# Fitting a minibinder to a CheW-like domain

The surface this binder covers is a run of strands, loops and a short helix, largely nonpolar with charged residues around its edges. It belongs to a CheW-like domain-containing protein from Halieaceae.

Target: MTNRAGYPCIALPCSASRLWLIPQICLGEIVTLATAQELPPAQIFWRGELVPVVDFGAGEQAGWRDSRTGSGLVAVILGQEGQSCRFWGLALRGAGLGVVTLAGAEPEDLPEALQDYACAAFRLHDTVYQIPDLAAVQRAIGEGILVSPEAAHGHQLEQ

Starting binder, three helices and 65 residues: SSAELLQRYIENNRRMRREDVEELLEEVEEELEEDADSPLGRLLRLVFVDPFRYLIDVYFDERDR

Structure prediction before any mutation:
Amino acid sequence: MTNRAGYPCIALPCSASRLWLIPQICLGEIVTLATAQELPPAQIFWRGELVPVVDFGAGEQAGWRDSRTGSGLVAVILGQEGQSCRFWGLALRGAGLGVVTLAGAEPEDLPEALQDYACAAFRLHDTVYQIPDLAAVQRAIGEGILVSPEAAHGHQLEQ
Amino acid sequence: SSAELLQRYIENNRRMRREDVEELLEEVEEELEEDADSPLGRLLRLVFVDPFRYLIDVYFDERDR
């Protein structure tokens, strides 16, 4: 019996309809940004580096910024070495941020709910989670696909 | 707030030694030997096994920084 494992995961709300499930080892920090801006920044400074920020909820009605606190959240995700960005940020929007434990769970594989940048989707505790393909996300950032032009290797940005 | 509680949870887990994390991976792999084709087994592989193999060095380097 693996009493100590529990298999805890972090649930990250990327948007109103996209809730990721990752292991804690992938998460460097949850950063709280005090700001008047309704949109997340294209990049943030984290531990001496500029880190690009991905916003899957761009264009949604609800803003990224929490009006009650005057701040928005960015999860810093650790990436594989040798890629174009060693770290990257995920703008957190919506509900569901927290710890989810997998021990004793009865997840339901839900392939019809699969979204882009995910390798699987599961229902767990009546909530649908995407299991992100983190390497694919990191590659897309390096190719300038997922981030704002300024954040995506974008010293050649037009404006 | 839930972000503050989660960050505290993450910081408390930074007390884990590399050996403890590797032991967790071994426990997951043992679970997979018993039940790899189940939804739980597939979920454990996707969440823990695939990311751990190339991120464990990055994680401990950042923690110790």

All structures and binding changes here come from computer prediction, with nothing measured at the bench. Each candidate adds replacements to the template, the best design so far, and is compared with it. Replacements are always in the binder.

## E23K/L55K/R65F

Q: L55 rests on target C26 and G79, R65 hydrogen-bonds to target R47's backbone, and E23 has no steady partner. What does E23K/L55K/R65F do?

A: It is expected to reduce affinity, and no reliable pose emerges. Lysine may be a poor fit for leucine's nonpolar seat.

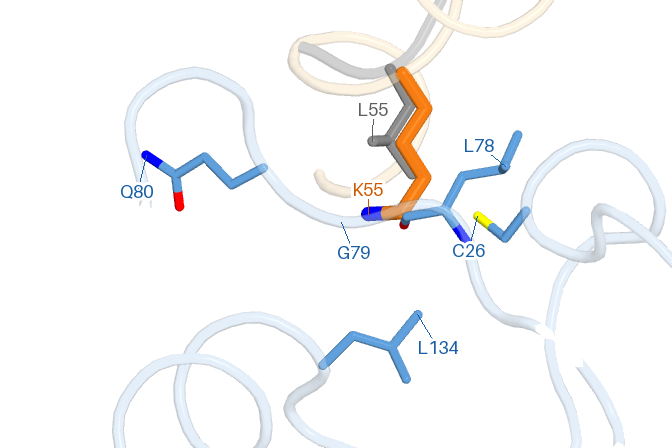
L55K near target C26, G79 and Q80, with the old side chain gray, the new one orange and target residues blue. The close-ups each come from a single predicted structure, whose polar contacts are dashed; the text follows the consensus of the predictions, so the two can differ.

## S2A/L43E/E62Q

Q: S2 grazes target L97, L43 nestles among target L102, P107, F122 and I131, and E62 forms salt bridges with target R47 and R86. How does S2A/L43E/E62Q fare?

A: A large loss is predicted, with the binder's placement uncertain. Burying a charge at 43 is the likeliest cause.

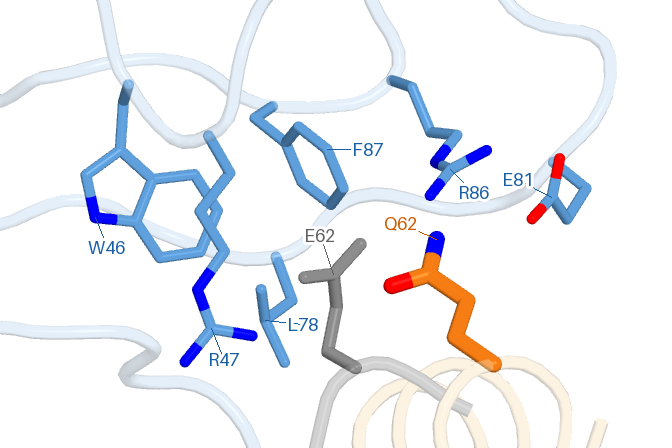
E62Q laid onto the template's pose, near target R47, R86 and F87.

## L6I/E62V

Q: L6 touches target I10, I30, L97 and G98, while E62 pairs with the target's arginines. What about L6I/E62V?

A: Predicted affinity holds level. I6 keeps the same partners. V62 trades the salt bridges for target L78 while retaining F87, and binder R65 pairs with target E49, perhaps compensating. The template stays.

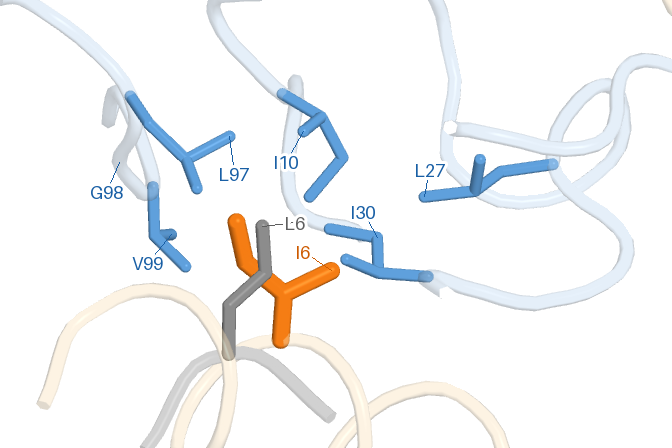
L6I among target I10, I30, L97 and G98.

## R14K/D20S/L40H

Q: R14 sits near the like-charged target R47, D20 has no steady partner, and L40 leans on target P107. Does R14K/D20S/L40H help?

A: The calculation disfavors it and finds no dependable pose. Histidine may be too polar beside that proline.

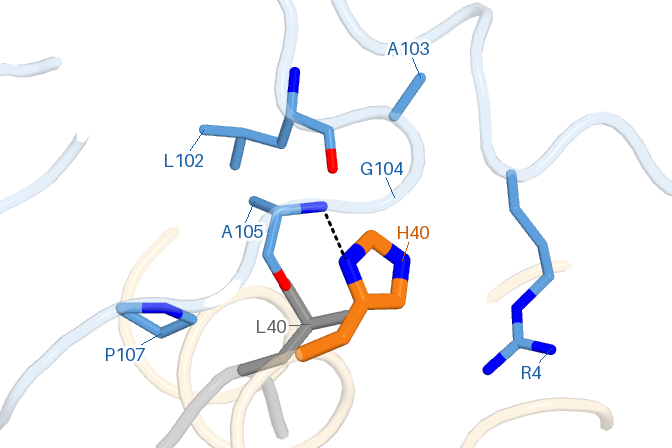
L40H near target A103, G104 and P107.

## E27R/E31A/L55V

Q: E27 touches target T2, E31 brushes target Y7, and L55 meets target C26 and G79. What follows from E27R/E31A/L55V?

A: Affinity is expected to stay much the same, so the template stands. V55 finds target I25 and keeps G79, which may preserve enough packing. R27 approaches the like-charged target R4 without evident cost.

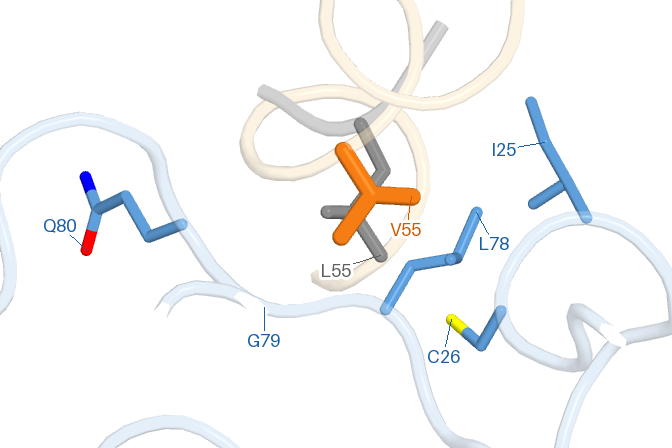
L55V near target I25, C26 and G79.

## A3E/P39L/V58T

Q: A3 contacts target L73, P39 target P107, and V58 target L78 and E81. How does A3E/P39L/V58T compare?

A: It is predicted to boost binding greatly and becomes the template. L39 stretches along target P107, E108 and D109, T58 keeps L78, and E3 only skims target L97. Leucine's wider coverage of the loop may explain the gain, though no candidate isolates it.

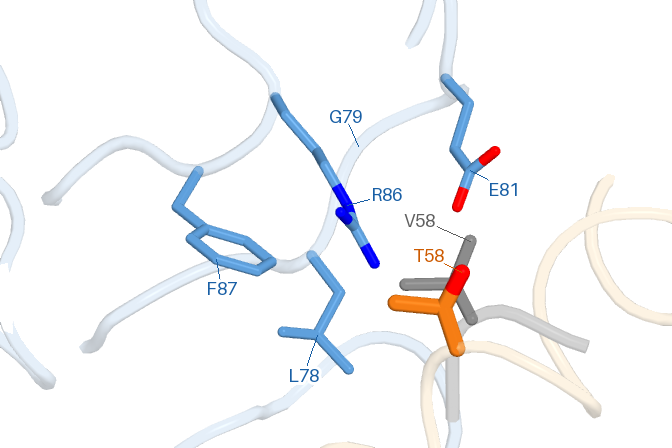
V58T near target L78 and E81.

## V21F/F52I/E62V

Q: V21 grazes target Q24 and I25, F52 lies against target I25, and E62 bridges to target R47 and R86. What comes of V21F/F52I/E62V?

A: A predicted gain makes this the new template. F21 and I52 both press on target I25. V62 meets target W46 and F87 and keeps the backbone hydrogen bond to R47. Added nonpolar contact may outweigh the lost salt bridges, though E62V brought no net gain alongside L6I.

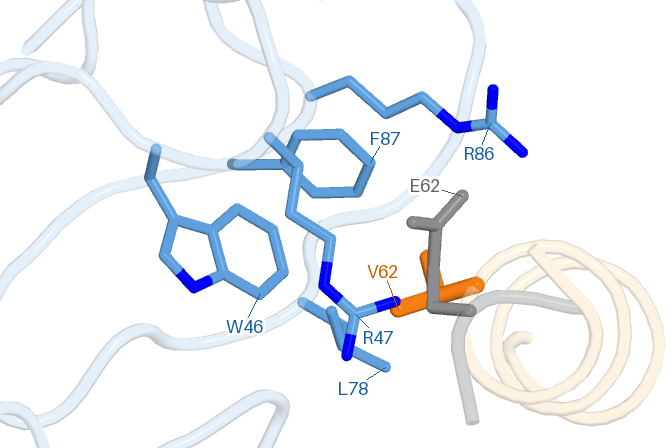
E62V near target W46, R47 and F87.

## Q7N/Y54D

Q: Q7 now has no steady partner, and Y54 lies on target Q80. What does Q7N/Y54D change?

A: It is expected to reduce affinity sharply. N7 finds no partner either, and D54 hardly reaches target Q80. Binder D61 also ends up near target E81, so repulsion may compound the loss of the ring.

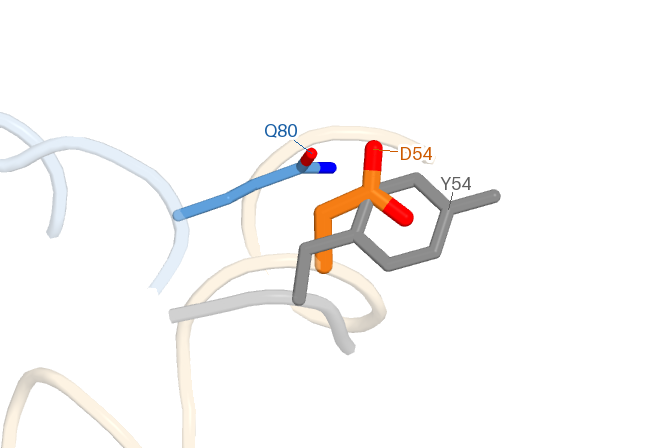
Y54D beside target Q80.

## F21R/L55I/Y59W

Q: F21 touches target I25, L55 target C26, G79 and Q80, and Y59 target I25 and L78. How is F21R/L55I/Y59W judged?

A: The calculation strongly disfavors it and cannot settle on a pose. Added charge or bulk around target I25 could be responsible.

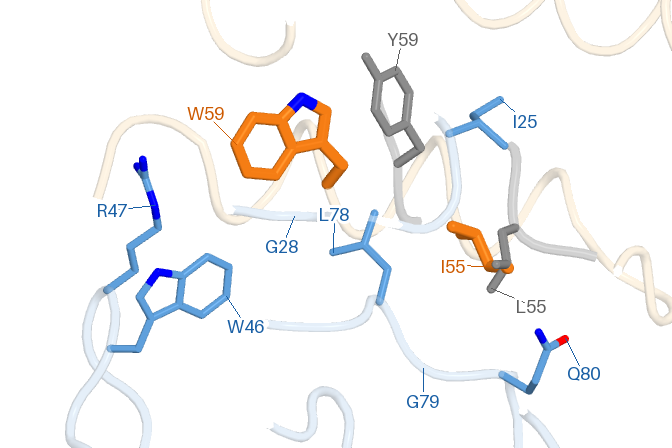
L55I and Y59W near target I25, L78 and G79.

## L6I/E27Y/F48Y

Q: L6 meets target I10 and L97 through V99, E27 now pairs with target R4, and F48 sits on target Y7, C9 and P23. What about L6I/E27Y/F48Y?

A: The predicted loss is large. I6 keeps most partners, Y48 keeps all, and Y27 gives up the salt bridge. Since L6I and a replacement at 27 each appeared in neutral candidates, a poorly accommodated hydroxyl at 48 is a plausible suspect.

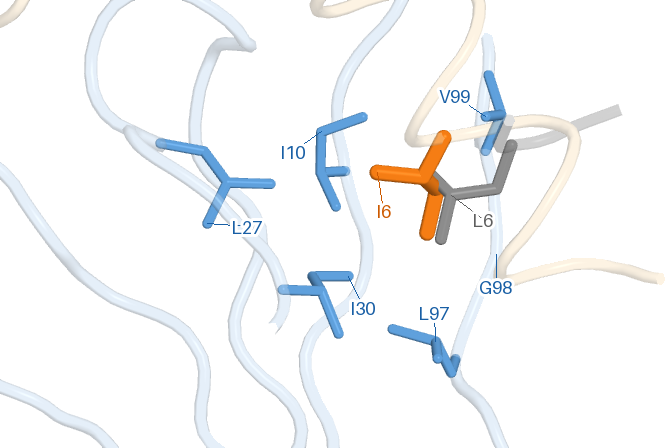
L6I near target I10, L97 and V99.

## N13S/V47L

Q: N13 contacts target Q24, and V47 target P23 and I131. Where does N13S/V47L lead?

A: It is expected to enhance affinity, and both replacements join the template. S13 stays against target Q24, while L47 reaches target L21 and I22 and keeps I131. The longer side chain probably fills this hydrophobic hollow better, although serine may contribute too.

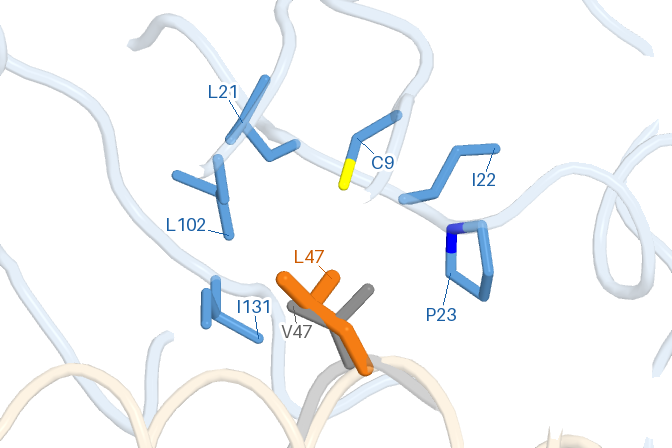
V47L among target L21, I22, P23 and I131.

## V28I/L47D/Y59F

Q: V28 rests on target Y7, L47 on target L21, I22 and I131, and Y59 on target I25 and L78. What does V28I/L47D/Y59F do?

A: Predicted binding diminishes steeply, and the pose is uncertain. The other replacements are conservative, so aspartate in the hydrophobic hollow is the likely cause.

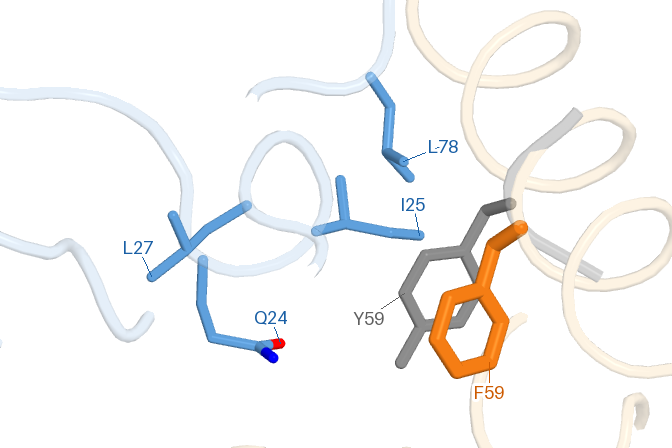
Y59F near target I25 and L78.

## I10V/L55V

Q: Binder I10 touches target L27, and L55 target C26, G79 and Q80. How does the shorter pair I10V/L55V fare?

A: The result is a predicted loss. The binder shifts: V10 moves to target P8, and V55 adds target I25 and L78 but loses Q80. Binder L6 leaves target I10, L97 and G98, suggesting that the first helix loses its anchor.

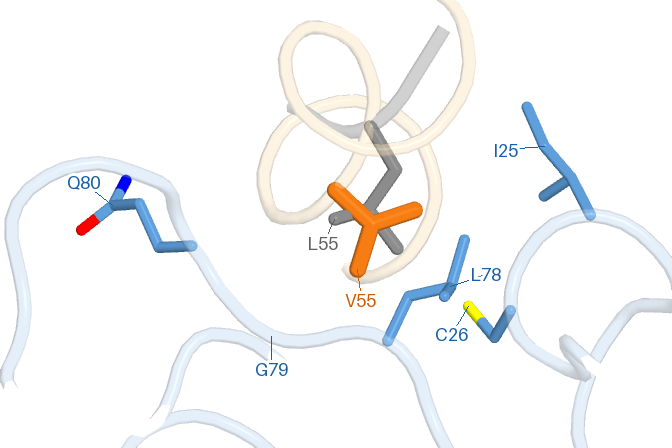
L55V near target I25, C26 and L78.

## R14Y/E23K/L47N

Q: R14 hydrogen-bonds to target G28's backbone, E23 has no steady partner, and L47 fills the hollow by target L21. What follows from R14Y/E23K/L47N?

A: It is heavily disfavored by the calculation. Neither Y14 nor K23 holds a contact, and N47 keeps target I22 and I131 but loses L21. A polar amide among nonpolar neighbors and the missing hydrogen bond could both matter.

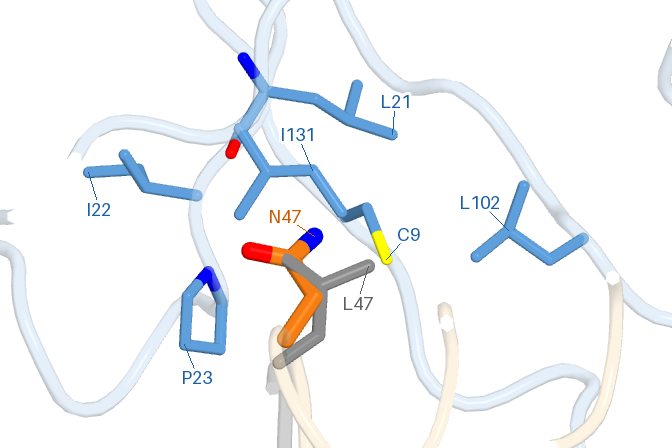
L47N near target L21, I22 and I131.

## L46A/L55V

Q: L46 covers target C119 and I131, and L55 target C26, G79 and Q80. Does L46A/L55V make a difference?

A: It is predicted to diminish binding. A46 no longer reaches target C119, V55 trades target Q80 for I25 and L78, and the binder shifts, again displacing its L6. Smaller side chains may hold the long helix less firmly.

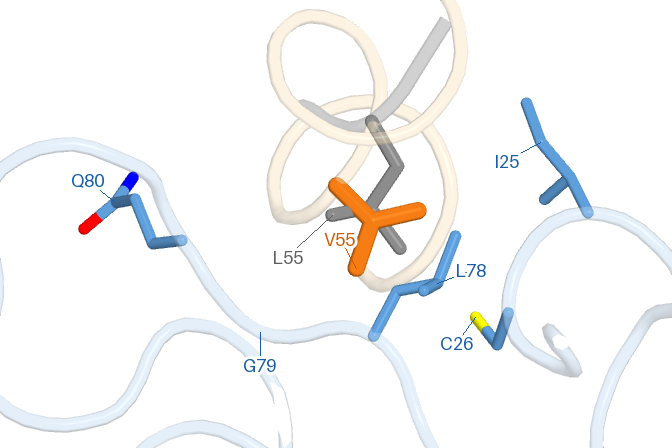
L55V near target C26, L78 and G79.

## Q7N/D57P

Q: Neither Q7 nor D57 has a steady target partner. What happens with Q7N/D57P?

A: Expected affinity falls. N7 touches target R4 and P57 target E81, but the pose moves and binder L6 leaves its site. Proline lacks the backbone NH that a helix needs, so it may distort the third helix.

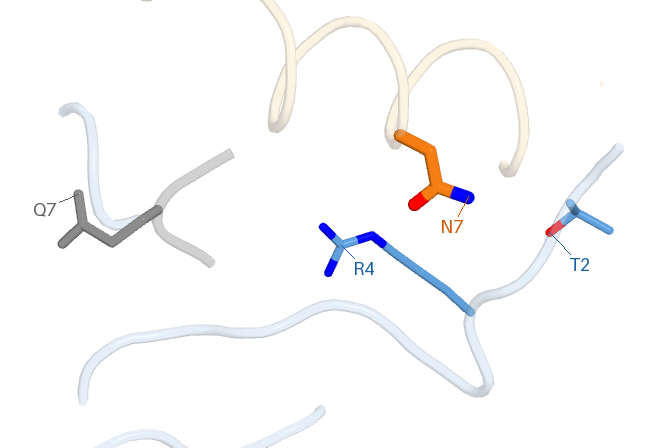
Q7N near target T2 and R4, with the old binder laid onto the new pose.

## S13G/Y54D/L55V

Q: S13 meets target Q24, Y54 target Q80, and L55 target C26, G79 and Q80. How does S13G/Y54D/L55V compare?

A: The calculation disfavors it. G13 only brushes target Q24, D54 hydrogen-bonds to target Q80, and V55 swaps Q80 for target I25. The new bond may not repay the lost bulk, and glycine may loosen the first helix.

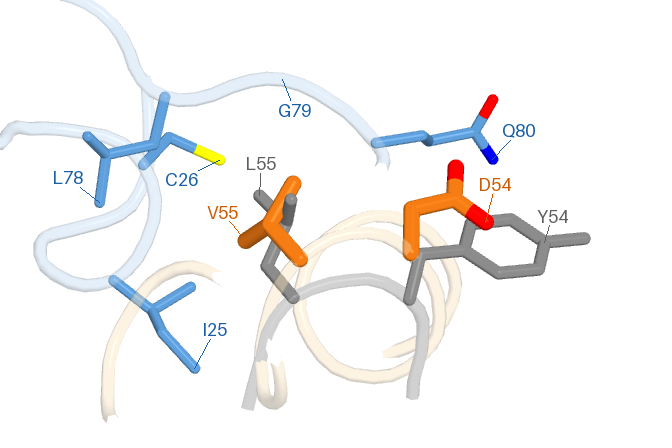
L55V and Y54D near target I25, C26 and Q80.

## L44V/F48N

Q: L44 and F48 share target Y7, and F48 also covers target C9 and P23. What does L44V/F48N bring?

A: It brings a large predicted loss and no trustworthy pose. Exchanging phenylalanine for a small amide probably strips this patch of its nonpolar cover.

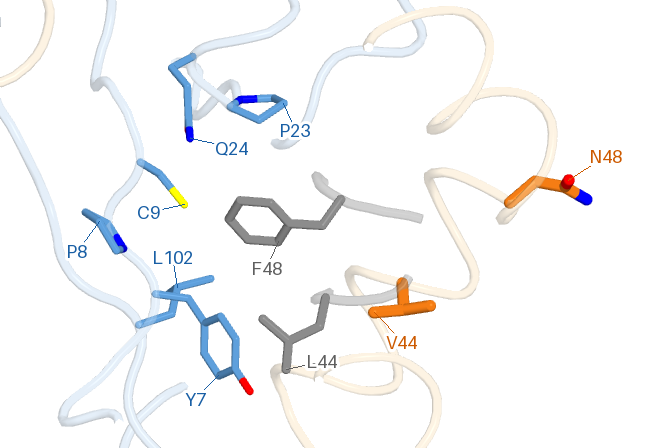
F48N and L44V laid onto the template's pose, near target Y7, C9 and P23.

## What this target wants

The best design carries A3E/N13S/V21F/P39L/V47L/F52I/V58T/E62V. Its interface is modelled with confidence, and its predicted binding is far stronger than the start's.

Final binder: SSEELLQRYIENSRRMRREDFEELLEEVEEELEEDADSLLGRLLRLLFVDPIRYLIDTYFDVRDR

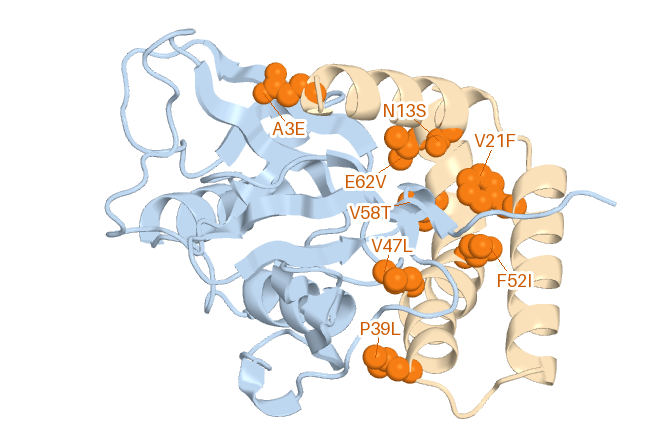
The final complex, target pale blue and binder pale orange, with side chains that differ from the start as orange spheres.

Because replacements came in groups, preferences at single positions are inferences. The predictions favor a hydrophobic face along the third helix: leucines at binder 39, 43, 46 and 47 for the stretch from target P107 to I131 and the hollow by L21, and phenylalanine at 48 over target Y7, C9 and P23. Binder F21, I52, I56 and Y59 surround target I25, while Y54 and L55 cover the target's Q80 loop. Valine serves at 62, even beside the target's arginines.

On the first helix, the favored pose has binder L6 against target I10 and L97 through V99, with Y9 and R14 hydrogen-bonding to the target's backbone.

The calculations argue against charged or polar side chains at binder 43, 47 and 48, aspartate at 54, and proline at 57. Valine at 55 was at best part of a neutral candidate, so leucine remains the safer choice there.